Interviewer: How does a small protein hold on to a site that combines a strand edge, which needs hydrogen-bond partners, with hydrophobic side chains, which need cover? Our target is a lectin from Autobranchia, possibly a single domain of it.

Target sequence: MATFVIKHKSGGKFLHHLKGQSNPGNDTNLVLYEGTHDQTHFVFDIEDDHWGYIRHVASGKVIHPYGGSLNPGNNTELVLHQDRHGGALLCIDSVNNAIRHNGGKFVHSNGGGKNKIQTV

Starting minibinder, 73 residues: MKKRIKVSKELPKIGWIIEVEFPPFKSKKEAEKFYEKNKNNPFIAEFAKALLEAYDEEGISDDEEEIVVKMKN

A model of the two together, with the target as the first chain:
Amino acid sequence: MATFVIKHKSGGKFLHHLKGQSNPGNDTNLVLYEGTHDQTHFVFDIEDDHWGYIRHVASGKVIHPYGGSLNPGNNTELVLHQDRHGGALLCIDSVNNAIRHNGGKFVHSNGGGKNKIQTV
Amino acid sequence: MKKRIKVSKELPKIGWIIEVEFPPFKSKKEAEKFYEKNKNNPFIAEFAKALLEAYDEEGISDDEEEIVVKMKN
């Protein structure tokens, strides 16, 4: 099975979940951290066209805005969560050249000194 | 020995890089079978096609334990 890691170009850090433990619970934050391991791999579960869920391979949870909103505001933290619905739909493809949330916002790092992943 | 083969693509709008790691293939034929099985997933198909093109250009060296193919935007 092909899996992927997600690297932030500007720091060379990778997408992790907070603490990096096996079996992270619902609402575990996504963060940038150095290196890769079995807990930093994802697959893309297509639902329609280029929209789908980014699934954390080790836990089976998917990337969510905290609170599961269909239209999250700016700076909403991204977490791992077990539920799959419209608020977890993301797009990653060559057409958009970004990771975009179904509500219209983009997945971004908090570049001001925190390694949080959030909507913008 | 089986090789660790990765294909990377930049998402330049916000500066993400997606790096797909494939199962270890013994041959290009195995990679082609993987592409055919996954071609209806447009995300995976894009990366698998880039891998097959890399096989066609110069081949993949037997001396390297890890190979990273960089996609053009």
């Amino acid at each position: 099975m092909a899996t992927f890691v997600i690297k932030h170009k500007s720091g060379g850090k990778f997408l992790h979940h907070l603490k990096g433990q096996s079996n992270p619970g619902n609402d575990t934050n996504l963060v940038l951290y150095e290196g890769t391991h079995d807990q930093t791999h994802f697959v893309f579960d297509i639902e329609d066209d280029h929209w789908g869920y980014i699934r954390h391979v080790a836990s089976g949870k998917v990337i969510h805005p905290y609170g599961g909103s269909l239209n999250p505001g700016n700076n909403t933290e991204l977490v791992l969560h077990q539920d799959r619905h419209g608020g977890a739909l993301l797009c990653i493809d060559s057409v958009n050249n970004a990771i975009r949330h179904n509500g219209g916002k983009f997945v971004h790092s908090n570049g001001g000194g925190k390694n949080k992943i959030q909507t913008v | 020995m089986k090789k660790r083969i990765k294909v990377s693509k930049e998402l330049p709008k916000i500066g993400w890089i997606i790096e797909v790691e494939f199962p270890p293939f013994k041959s290009k034929k195995e990679a082609e079978k993987f592409y055919e099985k996954n071609k209806n997933n447009p995300f995976i198909a894009e990366f698998a096609k880039a891998l097959l093109e890399a096989y066609d250009e110069e081949g993949i060296s037997d001396d390297e334990e890890e190979i990273v193919v960089k996609m053009k935007n």

Designer: The binder pairs its second strand with that edge, while its first strand, loops and helices cover nearby side chains. All structures and outcomes here are computed predictions, with no experimental confirmation.

Interviewer: The first step is Glu21Leu/Phe34Tyr/Glu46Val. Binder Glu21 pairs backbones with target Thr3, helical Phe34 touches target Ala2, and helical Glu46 has no steady contact. Does predicted affinity go up or down?

Designer: Down. Leu21 adds contact with target His41 and Tyr34 hydrogen-bonds to Ala2's backbone, but the binder shifts and loses its salt bridge to target Lys9. No single replacement can be blamed.

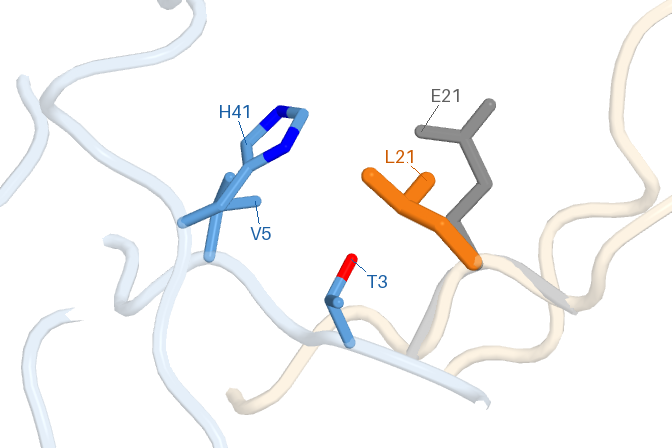
Glu21Leu near target Thr3, Val5 and His41, with the old side chain gray, the new one orange and target residues blue. Only one of the repeated predictions is pictured each time, with dashes for its possible hydrogen bonds; the text counts only contacts that most of the models share.

Interviewer: Binder Pro23, in a loop, rests against target Met1 and Ala2. Would Pro23Val make binding worse or better?

Designer: Worse, by prediction. Valine keeps only Met1, and binder Phe34 also loses Ala2. Proline's rigid ring may hold this corner in place.

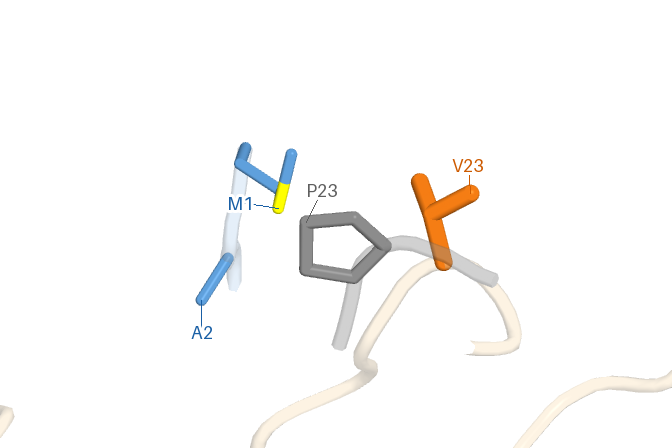
Pro23Val beside target Met1 and Ala2.

Interviewer: On the binder's second strand, Trp16 touches a broad target patch including Ile6, His8, Ile99 and Ile117, and hydrogen-bonds to Val107's backbone. How would you categorise Trp16Met?

Designer: Affinity-enhancing as modelled, so it becomes the running best. Methionine touches just target Ile6 and His8, but binder Leu11 and Ile14 now reach target Ile99. A slimmer hydrophobic side chain may let its neighbours settle closer.

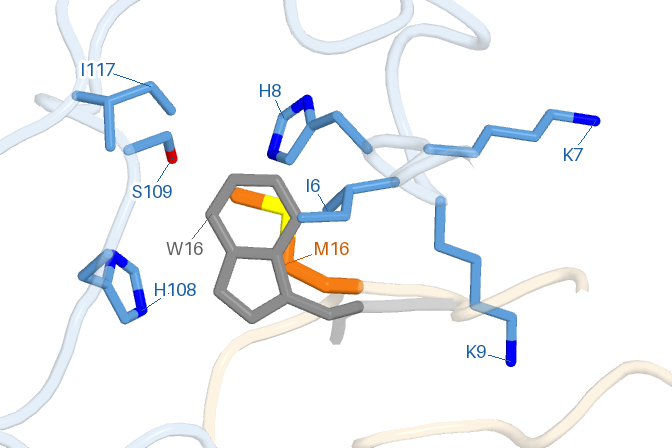
Trp16Met among target Ile6, His8, His108 and Ile117.

Interviewer: Binder Lys9 grazes target Asn97, Ile18 on the second strand lies against target Phe4 and Ile92, and Glu46 has no steady partner. Is Lys9Gln/Ile18Arg/Glu46Lys likely to reinforce the interaction?

Designer: No, it is predicted to undermine it severely, and the binder cannot be placed reliably. I suspect arginine's charge on a hydrophobic patch, though that replacement is not isolated.

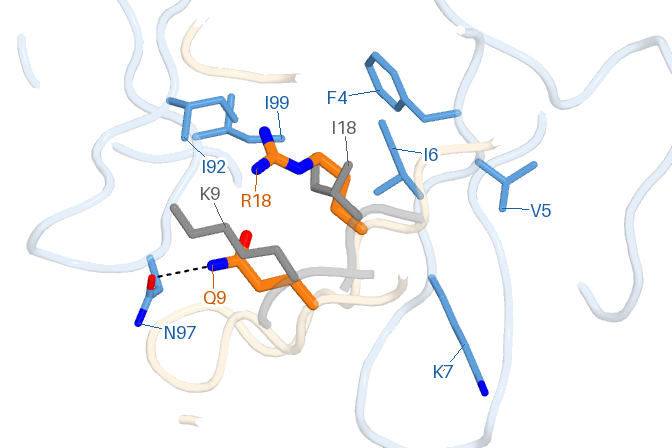
Ile18Arg and Lys9Gln with target Phe4, Ile6, Ile92 and Asn97.

Interviewer: Binder Met16 sits against target Ile6 and His8. Which way does Met16Gln push affinity?

Designer: Far down in the prediction, with no dependable binding arrangement. Glutamine is about methionine's size but polar, which suggests this pocket needs hydrophobic character.

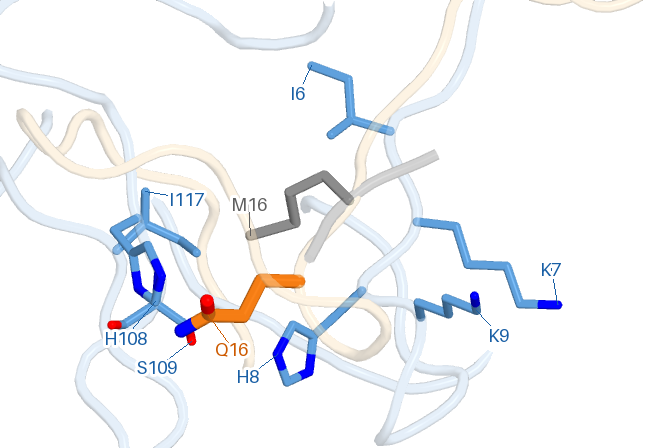
Met16Gln, laid onto the earlier pose, near target Ile6 and His8.

Interviewer: Next is Lys9Leu/Ile14Asn/Gly15Ala. Binder Lys9 skims target Asn97, loop residue Ile14 touches target Ala98, Ile99 and His108, and Gly15 pairs backbones with the target's own Lys9. Worse binding or better?

Designer: Much worse, as computed, and again the placement is uncertain. Alanine might crowd the strand pairing, or asparagine might suit the loop poorly; their effects cannot be separated.

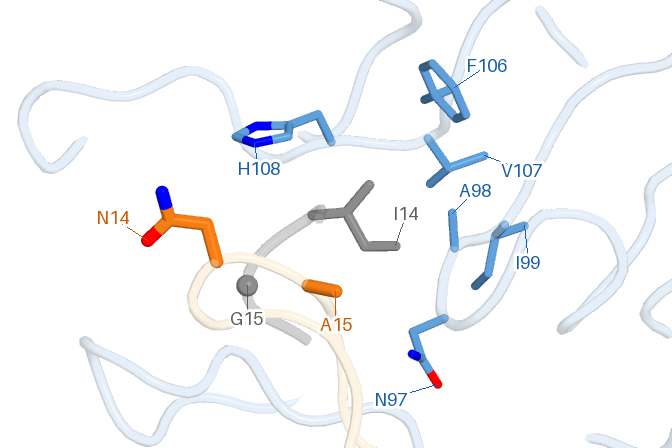
Ile14Asn and Gly15Ala, laid onto the earlier pose, near target Ala98, Ile99 and His108.

Interviewer: Categorise Ile14Ser alone, at that same spot against target Ala98, Ile99 and His108.

Designer: Predicted to be affinity-neutral, so isoleucine stays. Serine hydrogen-bonds to the backbones of target Ile99 and Val107, and its own backbone pairs with target Ser109. Those bonds may roughly repay the lost hydrophobic contact.

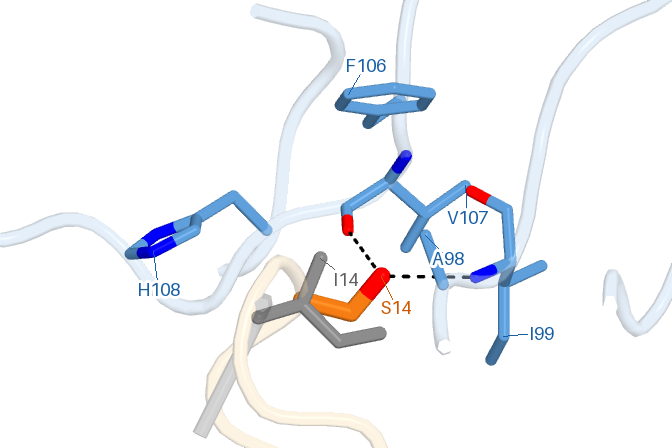
Ile14Ser beside target Ala98, Ile99, Val107 and His108.

Interviewer: In the same binder loop, Lys13 leans on target Ala98 and Phe106. Is Lys13Ser likely to strengthen the interaction?

Designer: No, it is expected to leave it about as is, and is not kept. Serine hydrogen-bonds to the backbone of target Asn96, apparently an even trade for lysine's packing.

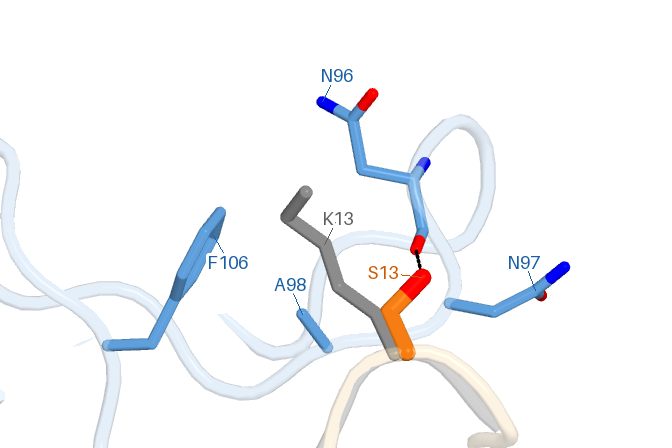
Lys13Ser near target Asn96, Ala98 and Phe106.

Interviewer: Binder Glu10 forms a salt bridge with target Lys9, Lys13 still meets Ala98 and Phe106, and Glu21 pairs with Thr3. Does Glu10Asp/Lys13Gly/Glu21Phe move affinity up or down?

Designer: Up, by prediction, and all three join the running best. Asp10 keeps the salt bridge, Gly13 hardly contacts the target, and Phe21 keeps the pairing while covering target Val5 and His41. The aromatic packing is a plausible contributor, but credit belongs to the set.

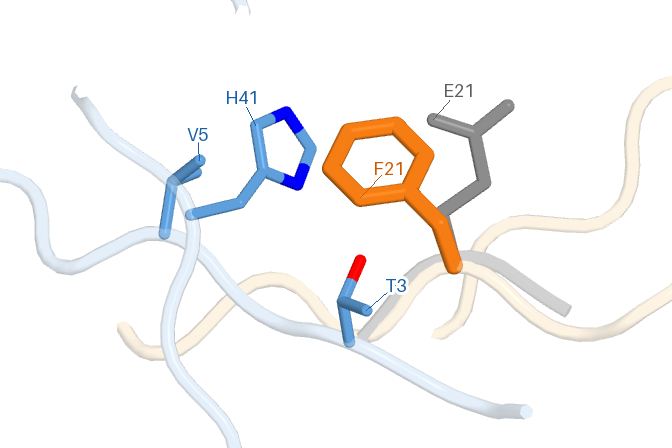
Glu21Phe with target Thr3, Val5 and His41.

Interviewer: Ile14Ser returns on this background, where isoleucine still touches target Ala98, Ile99 and His108. Would binding be worse or better?

Designer: Better, as modelled, and it is carried forward. Serine touches Ala98 and bonds to the backbones of target Ile99 and Val107, while binder Gly13 pairs with target Asn97 and Leu11 reaches target Ile92. The neighbouring glycine may give the loop freedom to exploit a serine that earlier only broke even.

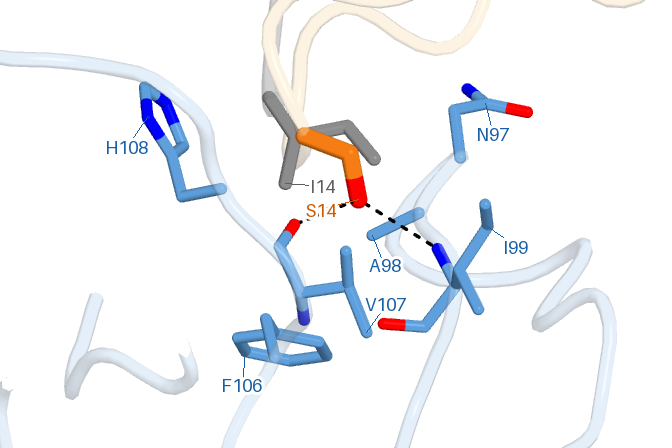
Ile14Ser among target Asn97, Ala98, Ile99 and Val107.

Interviewer: Leu11, on the binder's first strand, nestles among target Ile92, Asn97, Ala98 and Ile99. Binder Val20 touches target Phe4, and Pro23 covers Met1 and Ala2. Categorise Leu11Val/Val20Ile/Pro23Leu.

Designer: Strongly affinity-reducing in the prediction. The binder shifts: Val11 retains only Asn97, Ile20 adds Ile92, and Leu23 moves to target Thr3 and His41. Both the shorter reach at position 11 and the loss of proline could contribute.

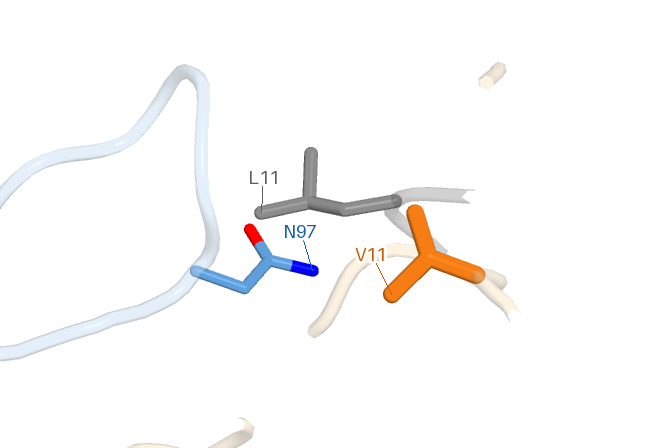
Leu11Val near target Asn97, with the old binder laid onto the new pose.

Interviewer: With leucine still in that hollow around target Ile92 and Ile99, is Leu11Ile likely to reinforce the interaction?

Designer: No, predicted binding is about the same, and leucine stays. Isoleucine keeps target Asn97 and Ile99, which may be enough packing.

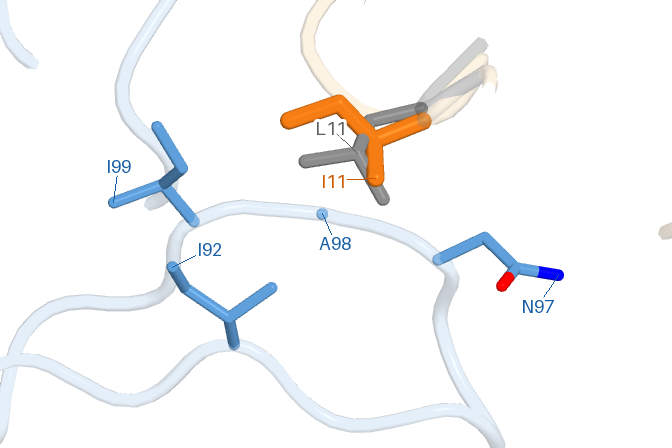
Leu11Ile with target Ile92, Asn97, Ala98 and Ile99.

Interviewer: And does Leu11Arg, in the same hollow, push affinity up or down?

Designer: Sharply down, as computed. Arginine touches and hydrogen-bonds to target Asn97 but leaves Ile92, Ala98 and Ile99. A polar bond seems a poor substitute for that hydrophobic cover.

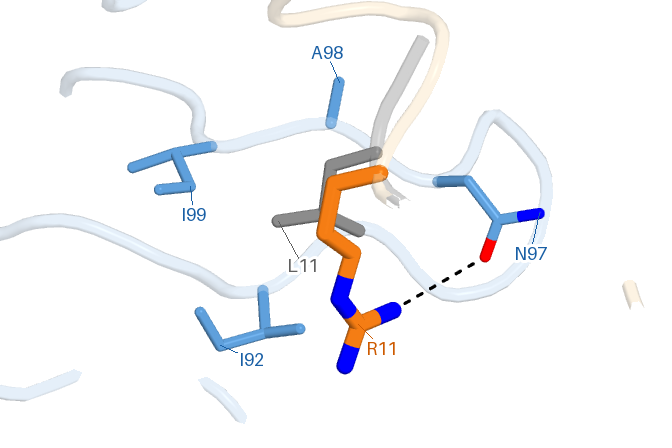
Leu11Arg with target Ile92, Asn97, Ala98 and Ile99.

Interviewer: Binder Met71 lies in a loop with no lasting target contact. Would Met71Ile make binding worse or better?

Designer: Neither, by prediction, so it is dropped. Isoleucine finds no steady partner either, which probably explains the indifference.

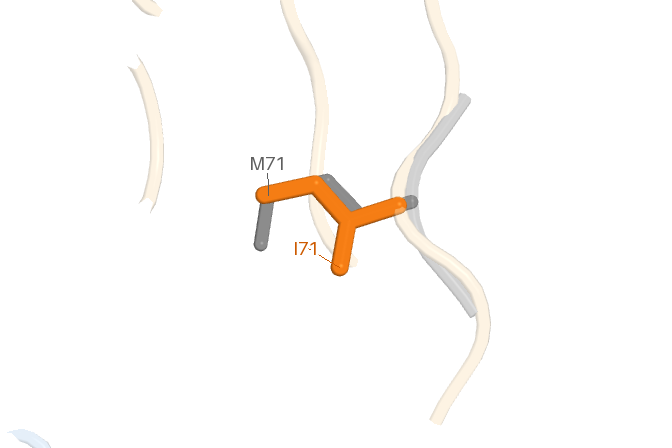
Met71Ile, with no target residue close enough to draw.

Interviewer: Categorise Gly13Gln/Ser14Arg/Phe43Tyr. Binder Gly13 pairs with target Asn97, Ser14 bonds to target Ile99 and Val107, and Phe43, on the second helix, presses against target Phe4, Phe44 and Ile92.

Designer: Affinity-reducing, as modelled. Gln13 keeps the pairing, but Arg14 touches target Ala98 and His108 without serine's bonds. Tyr43 bonds to the backbones of target His50 and Ile92 yet loses Phe4. Either loss might outweigh the gains.

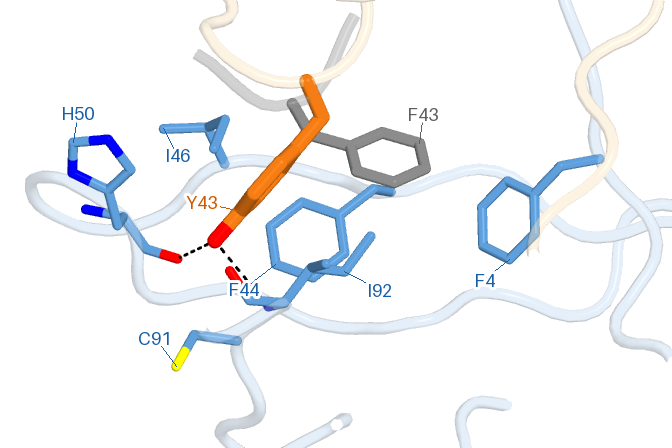
Phe43Tyr among target Phe4, Phe44, His50 and Ile92.

Interviewer: Glu19, on the binder's second strand, pairs backbones with target Val5 and lies against it. Is Glu19Lys likely to reinforce the interaction?

Designer: No, it is expected to change little, and glutamate stays. Lysine makes the same contacts, so the sign of the charge seems unimportant here.

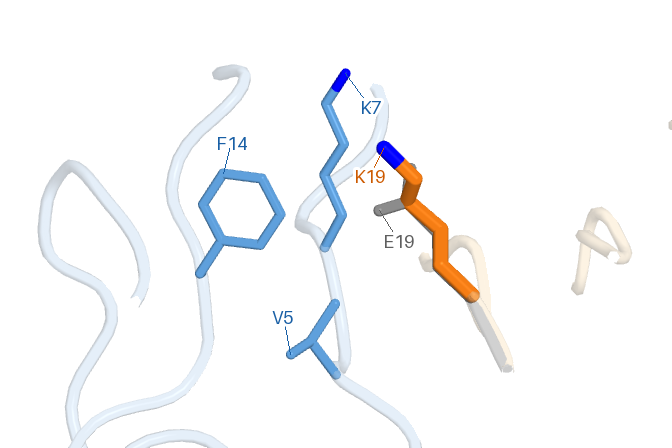
Glu19Lys near target Val5, Lys7 and Phe14.

Interviewer: Which design is best overall?

Designer: The one carrying Glu10Asp/Lys13Gly/Ile14Ser/Trp16Met/Glu21Phe. Its predicted binding is far better than the starting design's, and its interface is modelled with confidence.

Final sequence: MKKRIKVSKDLPGSGMIIEVFFPPFKSKKEAEKFYEKNKNNPFIAEFAKALLEAYDEEGISDDEEEIVVKMKN

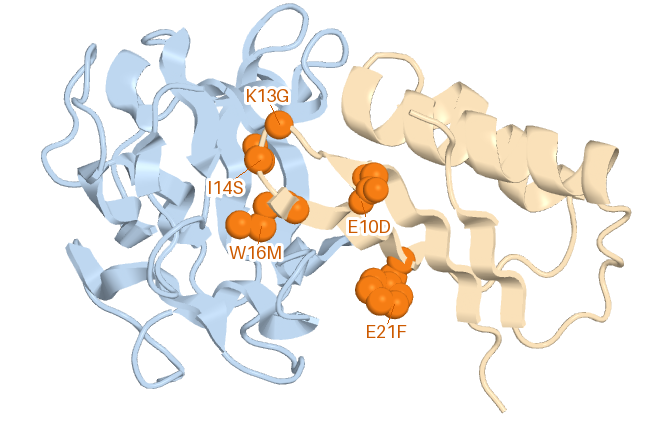
The final complex, with the target pale blue, the binder pale orange and side chains that differ from the start as orange spheres.

Interviewer: So what does this target want from a binder?

Designer: The predictions favor a strand whose positions 15, 17, 19 and 21 pair with the backbones of target Lys9, Lys7, Val5 and Thr3, surrounded by hydrophobic side chains that fit. That means leucine or isoleucine at binder position 11 and methionine in preference to tryptophan at 16. The best design also keeps Ile18, Val20 and Phe43 around target Phe4, proline at 23, and an acid at 10 facing target Lys9.

In the loop, they favor a serine at 14 that bonds to target backbone, though its benefit appears only alongside Asp10, Gly13 and Phe21, which help as a group. They disfavor arginine at 11, glutamine at 16 and valine at 23. A charge at 18 or extra bulk at 15 is also suspect, although each appears only with other replacements.